# Mutations at the interface between an antibody Fv and a PRC-barrel protein

The binder covered a surface of loops, short helices and strands on a PRC-barrel domain-containing protein from a Euryarchaeota archaeon, where nonpolar side chains lay among acidic ones.

Target sequence: MPPITFSKDLLGRNVLDAASDVLGTLENIELDISTGHILSLCVKAAPDIDVEALPWPTGASGVVLVPLEAVEKVTSAIHLNV

Starting Fv: VH: QVQLVQSGAEVKKPGSSVKVSCKASGGTFSRDVISWVRQAPGQGLEWMGWILVSKGITNYAQKFQGRVIITADESSNTAYMELNSLKSEDTAVYYCAKPRNSSGRSLLLALGQPLAIWGQGTMVTVSS VL: DIVLTQTPLSLPVSLGDQASISCRSSQSSVYFNPSKQLHWYLQKPGQSPKLLIYKASNRASGVPDRFSGSGSGTDFTLKISRVEAEDLGVYFCSQENPLFEITFGAGTKLELK

Predicted complex (target, then binder):
């Protein structure tokens, strides 16, 4: 994996929890316009995941906002440390 | 009727280690997340870490990183907390605690639940 | 790290009084919903803690309706409409950070005058 990539190249990748179970797919990235810092990953949750049972903020239509600090590594998938 | 039953009280010397056990009954231990929480005499509650039993995945509070080891044995439905290099300020009641058995579809759903079930506590006294 | 500040640390009451306990979180809510992670526990003398209120406002199973939780953002409150003898003990709030690490408040001791 290259150490640098474009955000568009990440869209659609699976997001896996620390147990390697699929949380969902990356739909978008949320950033703070005033600082340019990435805040969270907008993850479209898998159909069997109740996003309201997760402690993270939710967006529209089954989207959960996964904080960037929960990301462990990025390969062909986005791996969470939780 | 899920219960967590802990091992008995221990008296330890400074510099030694203690390993407290927490046996689960009446549930599906392999799907559990077990947290360890301690309480020094007259003090509040302090979270030490958790383990996802089925995968052995742990997360430790920064204060205890490097001194605490949390493990689980699915064959005996028992979790363990080992605390090394004991000091007098480690004198406390040590609790194991877990969410209610209603999830287990993923790690995140288990971790997102409050600690509904607590063990009876294990007093560990560290004195010379 | 989250800091949870509970006030008061000691709350003397008479039976039948209304009681109110505050928990203030240092956790920002910009990209995190702190009420989903804020819980209340009661520890009676000589006992393990027991879950009382979860996710700021939901009563745990078997908890009487005289207990209510409220709050959002960084400020949360536990109220007891009429204190009974069985309610005496130490109340702790707790909150998980985005990585599910738990912080407890220092506790509020509810005791008879």
């Amino acid at each position: 994996m290259p150490p640098i990539t474009f955000s568009k190249d990440l869209l659609g990748r699976n997001v896996l929890d620390a147990a390697s179970d699929v949380l969902g797919t990356l739909e978008n990235i949320e950033l703070d316009i005033s600082t340019g810092h990435i805040l969270s990953l907008c993850v479209k949750a898998a159909p069997d995941i109740d996003v309201e049972a997760l402690p993270w903020p939710t967006g529209a239509s089954g989207v959960v906002l996964v904080p960037l600090e929960a990301v462990e590594k990025v390969t062909s998938a986005i791996h969470l440390n939780v | 009727q899920v219960q967590l039953v802990q091992s008995g009280a221990e008296v330890k010397k400074p510099g030694s280690s203690v390993k407290v056990s927490c046996k689960a009954s009446g549930g599906t231990f392999s799907r559990d997340v077990i947290s360890w929480v301690r309480q020094a005499p007259g003090q509040g509650l302090e979270w030490m870490g958790w383990i996802l039993v089925s995968k052995g995945i742990t997360n430790y509070a920064q204060k205890f990183q490097g001194r605490v080891i949390i493990t689980a044995d699915e064959s005996s439905n028992t979790a363990y907390m080992e605390l090394n290099s004991l000091k007098s300020e480690d004198t406390a009641v040590y609790y194991c605690a877990k969410p209610r058995n209603s999830s287990g579809r993923s790690l995140l759903l288990a971790l997102g639940q409050p600690l509904a079930i607590w063990g009876q506590g294990t007093m560990v006294t560290v004195s010379s | 790290d989250i800091v949870l500040t509970q006030t008061p640390l000691s709350l003397p009451v008479s039976l039948g009084d209304q009681a109110s306990i505050s928990c203030r979180s240092s956790q920002s809510s910009v990209y995190f919903n702190p009420s989903k992670q804020l819980h209340w526990y009661l520890q009676k003398p000589g006992q393990s803690p027991k879950l009382l209120i979860y996710k700021a406002s939901n009563r745990a199973s078997g908890v009487p309706d005289r207990f209510s939780g409220s709050g959002s953002g960084t400020d949360f409150t536990l109220k007891i409409s009429r204190v009974e003898a069985e309610d005496l003990g130490v109340y702790f709030c707790s909150q998980e950070n985005p990585l599910f690490e738990i912080t407890f408040g220092a506790g509020t001791k509810l005791e008879l005058k």

All structures and outcomes described here were predicted by computation, not measured. Binder residues carry H: (heavy chain) or L: (light chain), target residues have no prefix, and numbering runs sequentially along each chain.

Initially, CDR-H2 met Ala18 and Ala19, while H:Leu108 of CDR-H3 lay against Asp17, Leu23, Trp56 and Val82. CDR-L1 and CDR-L3 gathered around Pro55 and Trp56. Each round mutated the working design, meaning the best obtained so far.

## 1. Light-chain positions 33 and 99

Mutating L:asparagine 33 to histidine and L:leucine 99 to glycine weakened predicted binding. L:Asn33 had grazed Pro55 and Pro57, while L:Leu99 had covered Glu69, Ala70 and Val82. Glycine presumably gave up that packing, but the variant could not be placed reliably, leaving the cause uncertain.

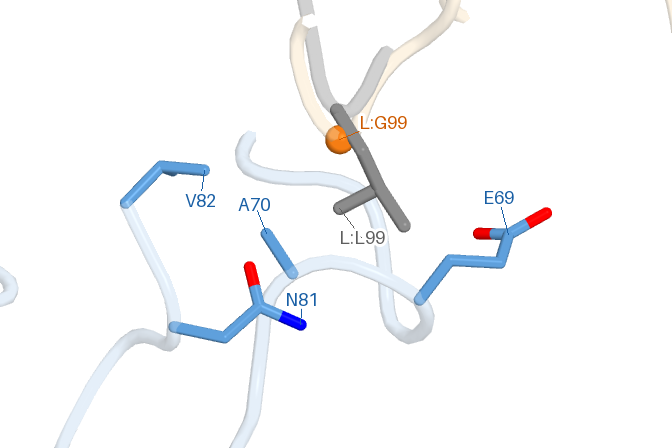
L:leucine 99 to glycine near Glu69, Ala70 and Val82, with the old side chain gray, the new one orange and target residues blue. Each close-up shows one of several predicted models, with close polar atoms joined by dashes; the text goes by what most predictions agree on, which may be fewer bonds.

## 2. Heavy-chain position 113 and light-chain position 98

With H:glutamine 113 to glycine and L:proline 98 to phenylalanine in place, the binder was predicted to underperform the working design. H:Gln113 had scarcely reached Ala53, whereas L:Pro98 had rested on Pro67 and Glu69, its backbone hydrogen-bonded to Trp56. Losing proline may have loosened CDR-L3, although no dependable pose emerged to show this.

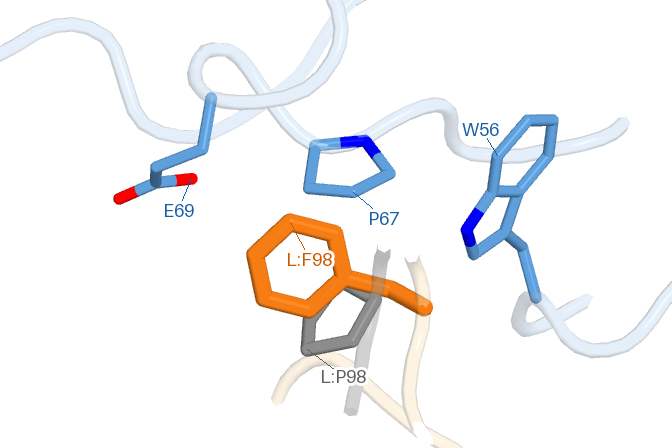
L:proline 98 to phenylalanine beside Trp56, Pro67 and Glu69.

## 3. CDR-H3 and CDR-L1

The variant combining H:leucine 108 to phenylalanine, H:leucine 109 to tryptophan, L:tyrosine 31 to histidine and L:asparagine 33 to aspartate was a weaker predicted binder than the working design. The leucines had fitted against a patch including Leu23, Ala53, Leu54 and Trp56, and L:Tyr31 against Leu39. Larger rings might have crowded that patch, but the new binding geometry remained unresolved.

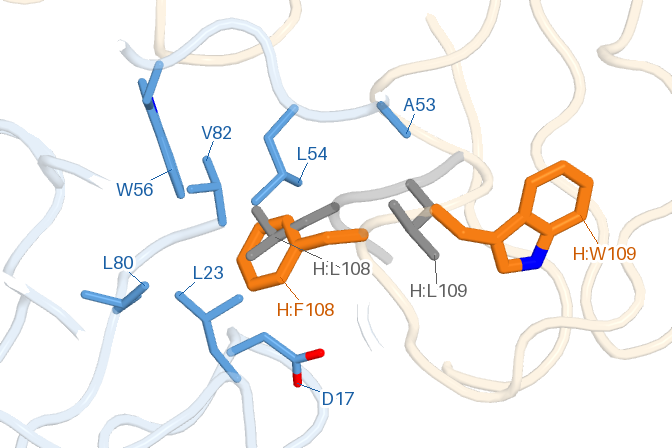
H:leucine 108 to phenylalanine and H:leucine 109 to tryptophan near Leu23, Leu54 and Trp56.

## 4. CDR-H3, CDR-L1 and CDR-L3

Our model estimated that H:leucine 107 to proline, L:lysine 36 to asparagine, L:leucine 99 to tyrosine and L:phenylalanine 100 to tyrosine together diminished binding. Asparagine could not reproduce the salt bridge from L:Lys36 to Glu52, and the other mutations altered nonpolar residues around Val82. Without a trustworthy pose, either explanation was tentative. The starting Fv remained the working design.

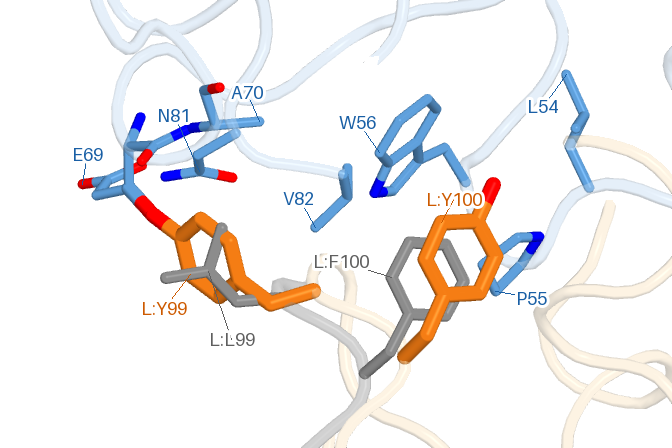
L:leucine 99 to tyrosine and L:phenylalanine 100 to tyrosine near Pro55, Trp56, Glu69 and Val82.

## 5. Heavy-chain positions 53 and 57

The mutant carrying H:valine 53 to proline and H:isoleucine 57 to valine was expected to bind more avidly than the working design, and replaced it. In CDR-H2, position 53 made no persistent contact before or after, and the smaller H:Val57 still met Ala18. Elsewhere, L:Phe32 gained packing against Pro55, and L:Lys36 exchanged a hydrogen bond to the Trp56 backbone for one to that of Glu52. Proline may have stiffened CDR-H2, but the local contacts did not explain the gain.

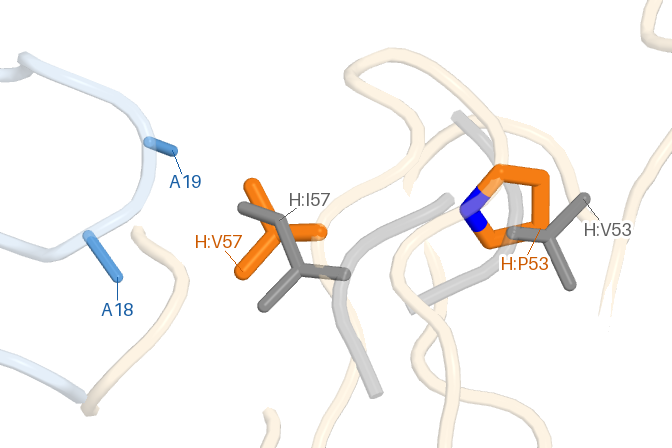
H:isoleucine 57 to valine and H:valine 53 to proline, shown with Ala18 and Ala19.

## 6. Heavy-chain position 109 and light-chain position 96

The predicted consequence of H:leucine 109 to asparagine and L:glutamate 96 to leucine was stronger binding, and both were carried forward. Where leucine had lain on Ala53 and Leu54, H:Asn109 settled against Asp50 and hydrogen-bonded to its backbone. L:Leu96 reached Pro55, whereas glutamate had lacked a regular partner. An amide suits exposed backbone, and removing a negative charge plausibly suits an acidic target, so either mutation could have helped. Contacts from H:Lys55 to Ala19 and H:Leu107 to Val82 lapsed.

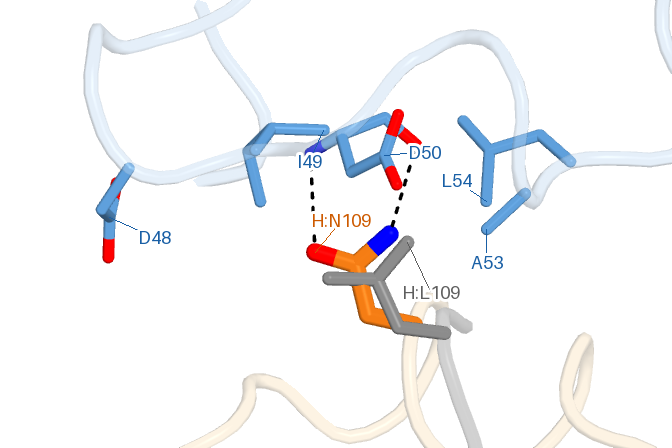
H:leucine 109 to asparagine beside Asp50, Ala53 and Leu54.

## 7. CDR-H3 and light-chain positions 37 and 97

With H:arginine 100 to glycine, H:glycine 104 to lysine, L:glutamine 37 to leucine and L:asparagine 97 to glycine, the binder outperformed the working design in prediction and succeeded it. Neither heavy-chain position engaged the target steadily, and L:Gly97, like its predecessor, only brushed Pro55. L:Leu37 gave up glutamine's hydrogen bond to the Ala53 backbone but packed against both Ala53 and Pro55, while H:Lys55 regained Ala19. Leucine's nonpolar fit offered a plausible explanation, though it was not tested alone.

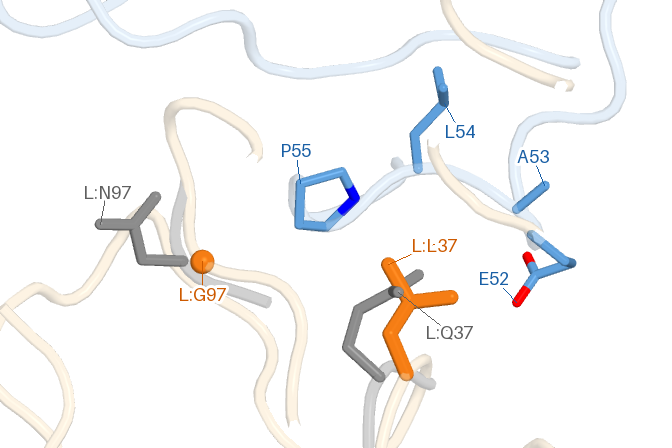
L:glutamine 37 to leucine and L:asparagine 97 to glycine near Ala53 and Pro55.

## 8. Heavy-chain position 106 and light-chain position 96

Set against the working design, the variant with H:serine 106 to threonine and L:leucine 96 to phenylalanine was modelled as a weaker binder. Threonine packed against Asp21, which serine had only skimmed. L:Leu96 by now touched Pro55 only lightly, and phenylalanine did no more. H:Leu107 and H:Leu111 also gained contact with Val82, so the contacts left the decline unexplained.

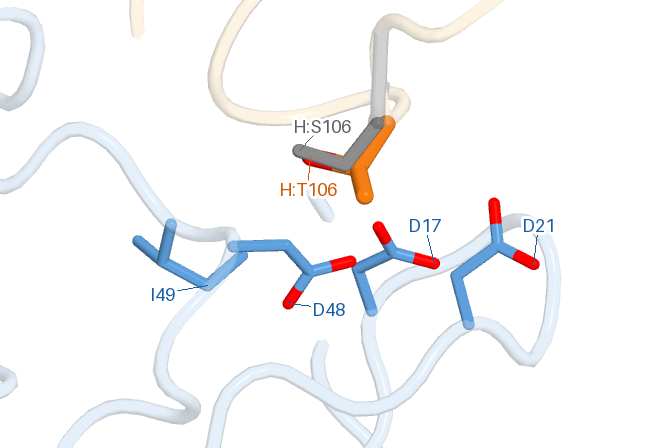
H:serine 106 to threonine among Asp17, Asp21 and Ile49.

## 9. CDR-H2, CDR-H3 and CDR-L3

Our model estimated that H:valine 57 to isoleucine, H:serine 106 to alanine, L:leucine 99 to glutamate and L:phenylalanine 100 to methionine greatly diminished binding. H:Ile57 met Ala19 instead of Ala18, and H:Ala106 stayed peripheral. L:Glu99 lost Glu69 and Ala70, perhaps through charge repulsion. L:Met100 kept Val82 but surrendered the aromatic ring's contacts with Leu54, Pro55 and Trp56, making lost CDR-L3 packing the likeliest cause.

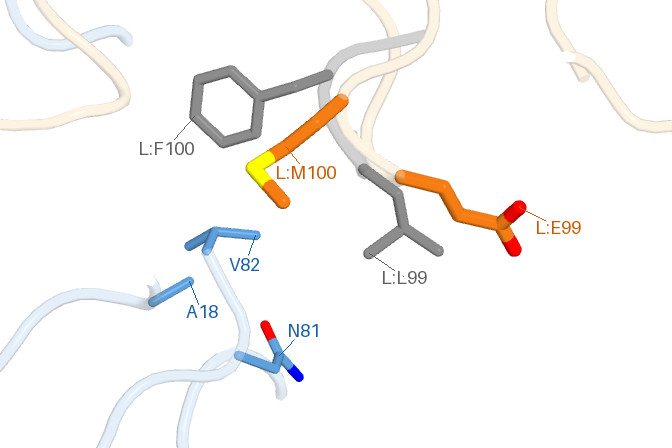
L:phenylalanine 100 to methionine and L:leucine 99 to glutamate near Ala18, Asn81 and Val82, with the old binder superimposed on the new pose.

## 10. Light-chain positions 33 and 97

The mutant bearing L:asparagine 33 to isoleucine and L:glycine 97 to phenylalanine was expected to bind less avidly than the working design. L:Asn33 had formed a backbone-to-backbone hydrogen bond with Pro55; isoleucine leaned on Pro57 instead. L:Phe97 remained marginal to Pro55 despite its bulk. The branched isoleucine may have disturbed the backbone alignment of CDR-L1.

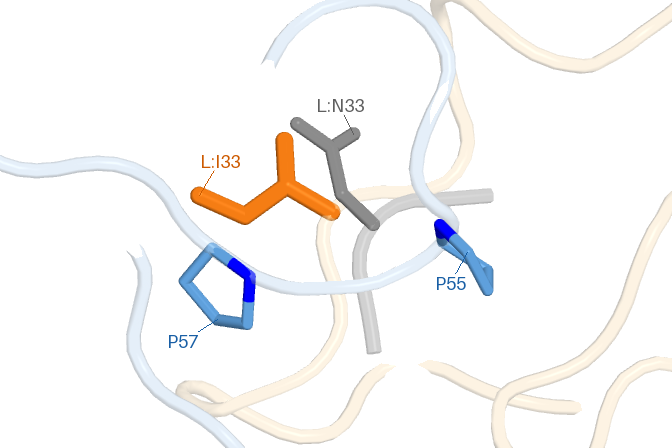
L:asparagine 33 to isoleucine beside Pro55 and Pro57.

## 11. Heavy-chain position 107 and light-chain position 99

Mutating H:leucine 107 to asparagine and L:leucine 99 to glycine sharply weakened predicted binding. H:Asn107 traded packing along Asp17, Ala18 and Ala19 for a hydrogen bond to Asp21. L:Gly99 left Glu69 and Ala70 uncovered, and H:Leu108 lost Trp56. The new polar contact apparently could not compensate for the loss of buried surface.

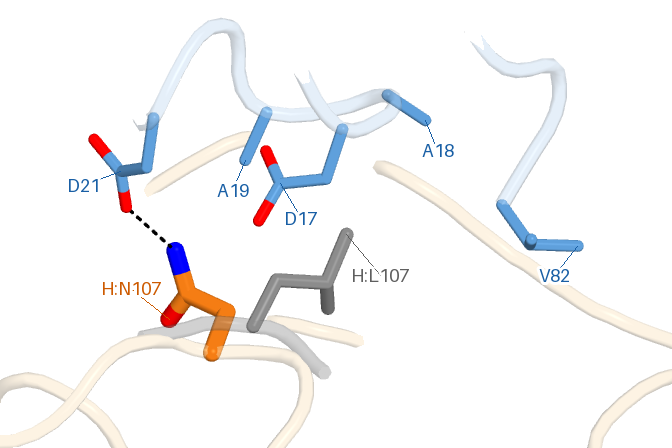
H:leucine 107 to asparagine near Asp17, Ala18, Ala19 and Asp21.

## 12. CDR-H3 and light-chain position 98

With H:serine 106 to glycine, H:leucine 107 to phenylalanine, H:glycine 112 to arginine and L:proline 98 to lysine in place, predicted binding fell far below that of the working design. H:Gly106 made little contact, but H:Phe107 added Val82, H:Arg112 pressed against Ala53, and L:Lys98 formed a salt bridge with Glu69. The pose shifted, however: H:Asn109 lost its hydrogen bond to Asp50, and L:Tyr31 left Leu39 and Ser40. The larger side chains may have gained contacts by displacing the binder.

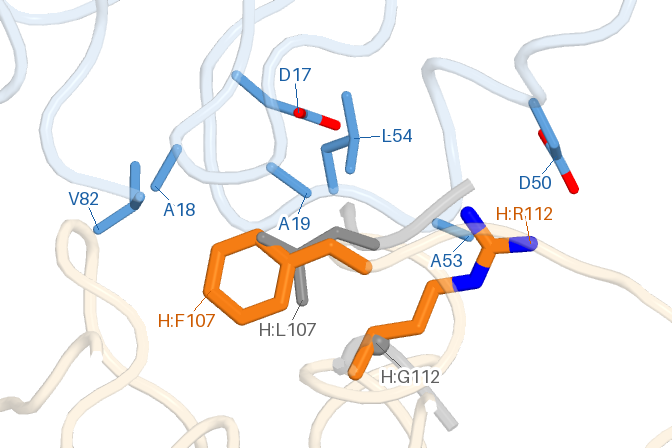
H:leucine 107 to phenylalanine and H:glycine 112 to arginine near Ala18, Asp50, Ala53 and Val82.

## 13. Heavy-chain position 109 and the light-chain loops

The variant with H:asparagine 109 to leucine, L:phenylalanine 32 to methionine, L:leucine 96 to lysine and L:proline 98 to threonine was a much weaker predicted binder than the working design. H:Leu109, lacking an amide, lost the hydrogen bond to Asp50. L:Met32 retained Pro55, L:Lys96 disengaged, and L:Thr98 kept the backbone bond to Trp56 while adding Pro67. L:Asn33 also lost its bond to Pro55, suggesting poorer anchoring of both chains to the target backbone.

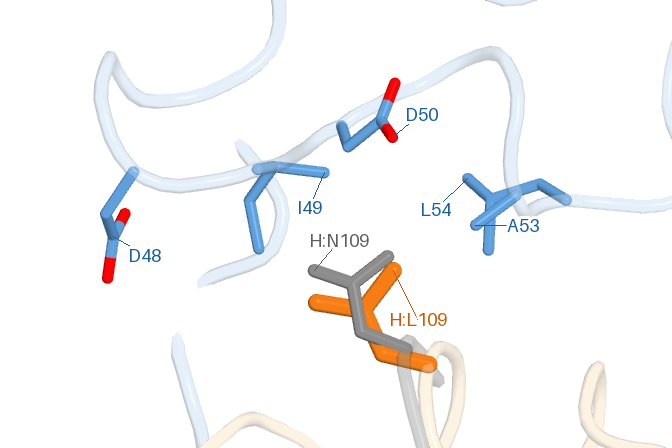
H:asparagine 109 to leucine near Asp48, Asp50 and Leu54.

## 14. Heavy-chain position 108 and the light-chain loops

Our model estimated that H:leucine 108 to glutamine, L:tyrosine 31 to lysine, L:leucine 37 to isoleucine and L:glycine 97 to aspartate diminished binding. Glutamine kept much of leucine's packing and hydrogen-bonded to the Val82 backbone, though burying an amide may have been costly. L:Lys31 reached Pro57 but forfeited tyrosine's hydrogen bond to Glu30 and its contacts with Leu39 and Ser40. L:Ile37 lost Ala53, L:Asp97 stayed peripheral, and the bond from L:Asn33 to Pro55 disappeared.

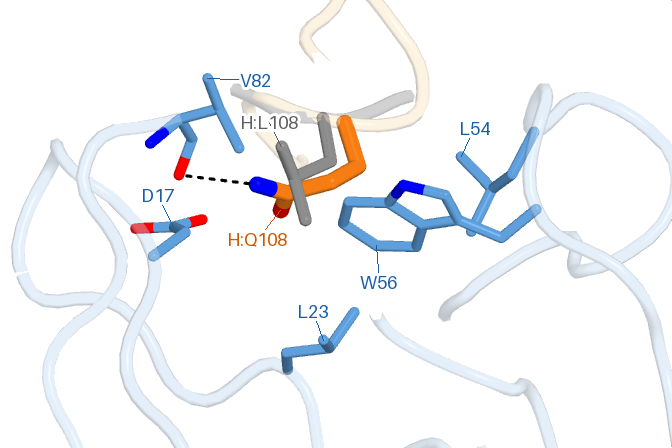
H:leucine 108 to glutamine among Asp17, Leu23, Trp56 and Val82.

## 15. Heavy-chain positions 106 and 108

The mutant with H:serine 106 to threonine and H:leucine 108 to alanine was expected to bind less avidly than the working design. Threonine made firmer contact with Ile49, but alanine only grazed Asp17 and Leu23 and no longer reached Trp56 or Val82. A methyl group was probably too small for this largely hydrophobic site.

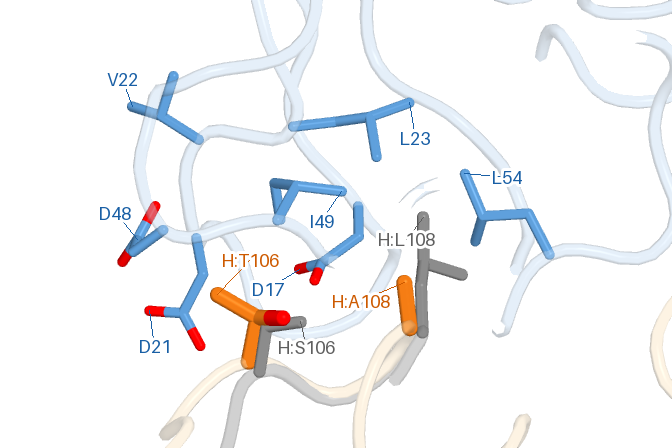
H:leucine 108 to alanine and H:serine 106 to threonine near Asp17, Leu23 and Ile49.

## 16. Heavy-chain positions 52 and 107 with CDR-L3

The computed consequence of H:leucine 52 to serine, H:leucine 107 to asparagine, L:leucine 96 to arginine and L:glycine 97 to proline was much weaker binding. H:Ser52 lost a faint contact with Ala19. H:Asn107 kept Ala19 and bonded to Asp21 through its own backbone, but relinquished Asp17 and Ala18. Both light-chain replacements merely brushed Pro55, and L:Leu37 lost Ala53. As in round 11, reduced packing at position 107 was a plausible contributor.

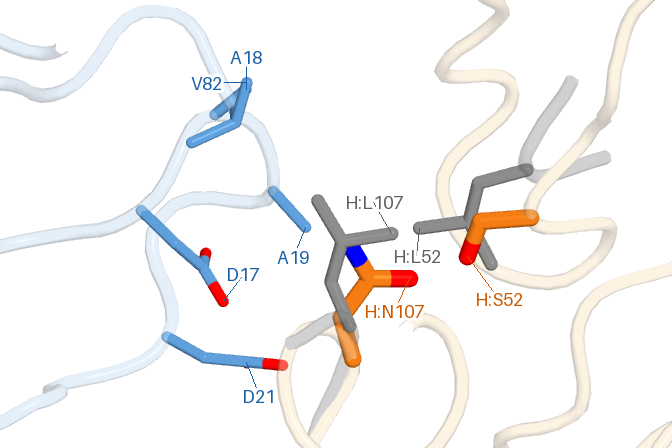
H:leucine 107 to asparagine and H:leucine 52 to serine near Ala18, Ala19 and Asp21.

## 17. Heavy-chain position 112 and light-chain position 98

With H:glycine 112 to glutamine and L:proline 98 to phenylalanine, the binder was predicted to underperform the working design. Glutamine reached Ala53, Leu54 and the Asp50 backbone, while phenylalanine added packing against Trp56 and Pro67. Meanwhile, H:Asn109 lost its bond to Asp50, H:Leu108 lost Trp56, and L:Tyr31 lost Leu39. The new side chains appeared to compete with established residues for the same partners.

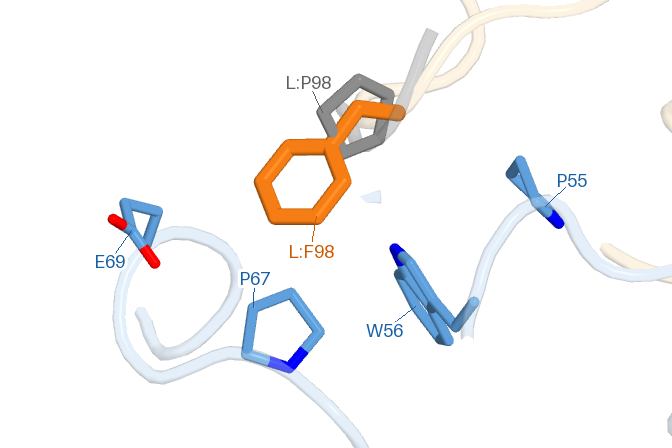
L:proline 98 to phenylalanine near Pro55, Trp56 and Pro67.

## 18. Heavy-chain positions 109 and 113

Set against the working design, the variant with H:asparagine 109 to valine and H:glutamine 113 to arginine was a far weaker predicted binder. Valine, whose side chain cannot hydrogen-bond, only skimmed Asp50, Ala53 and Leu54, and arginine lost glutamine's slight contact with Ala53. Together with round 13, this pointed to the value of the asparagine without isolating it.

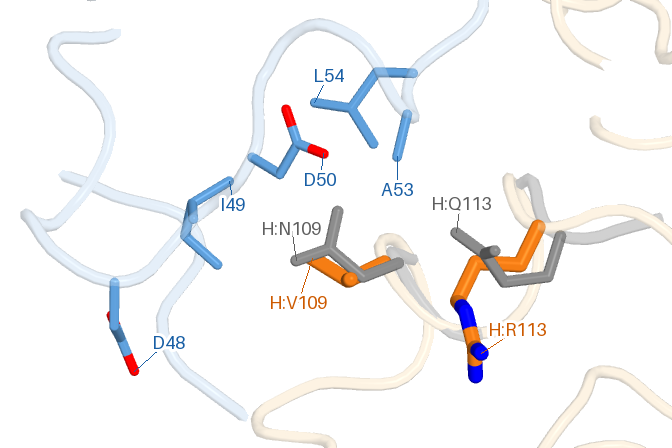
H:asparagine 109 to valine and H:glutamine 113 to arginine near Asp50, Ala53 and Leu54.

## The resulting design and the target's preferences

The best design was that of round 7, which accumulated the mutations of rounds 5, 6 and 7. It ranked far above the starting Fv in predicted binding, and its interface was modelled with moderate confidence.

Final Fv: VH: QVQLVQSGAEVKKPGSSVKVSCKASGGTFSRDVISWVRQAPGQGLEWMGWILPSKGVTNYAQKFQGRVIITADESSNTAYMELNSLKSEDTAVYYCAKPGNSSKRSLLNALGQPLAIWGQGTMVTVSS VL: DIVLTQTPLSLPVSLGDQASISCRSSQSSVYFNPSKLLHWYLQKPGQSPKLLIYKASNRASGVPDRFSGSGSGTDFTLKISRVEAEDLGVYFCSQLGPLFEITFGAGTKLELK

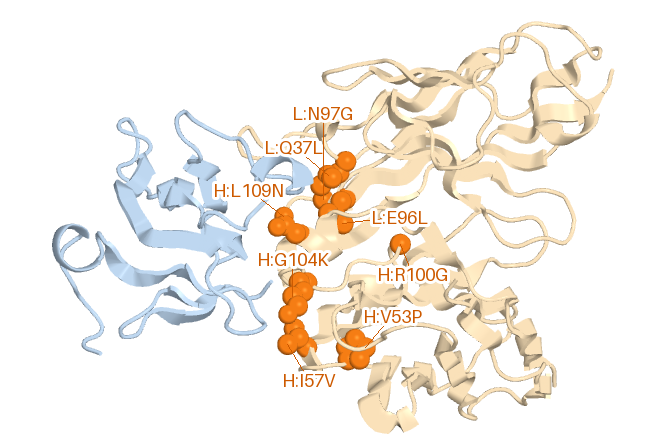
The whole final complex, with the target pale blue, the binder pale orange and side chains differing from the start as orange spheres.

Because every round combined mutations, preferences at single positions remained inferences. The predictions favored a nonpolar center: leucines at H:107 and H:108 against the Ala18 loop and the patch around Leu23 and Trp56, phenylalanine at L:100 across Leu54, Pro55, Trp56 and Val82, and leucines at L:37 and L:99 beside Pro55 and Ala70, respectively. Around it, they favored hydrogen bonds from asparagine at H:109 to the Asp50 backbone, from tyrosine at L:31 to Glu30, and from the backbones of L:Asn33 and L:Pro98 to Pro55 and Trp56.

They disfavored combinations that shortened the central leucines or made them polar, placed an acid beside Glu69, removed the H:Asn109 amide, or added bulk at H:112 and L:98. On this surface, the predictions favored keeping the central packing and backbone hydrogen bonds over adding contacts that displaced them.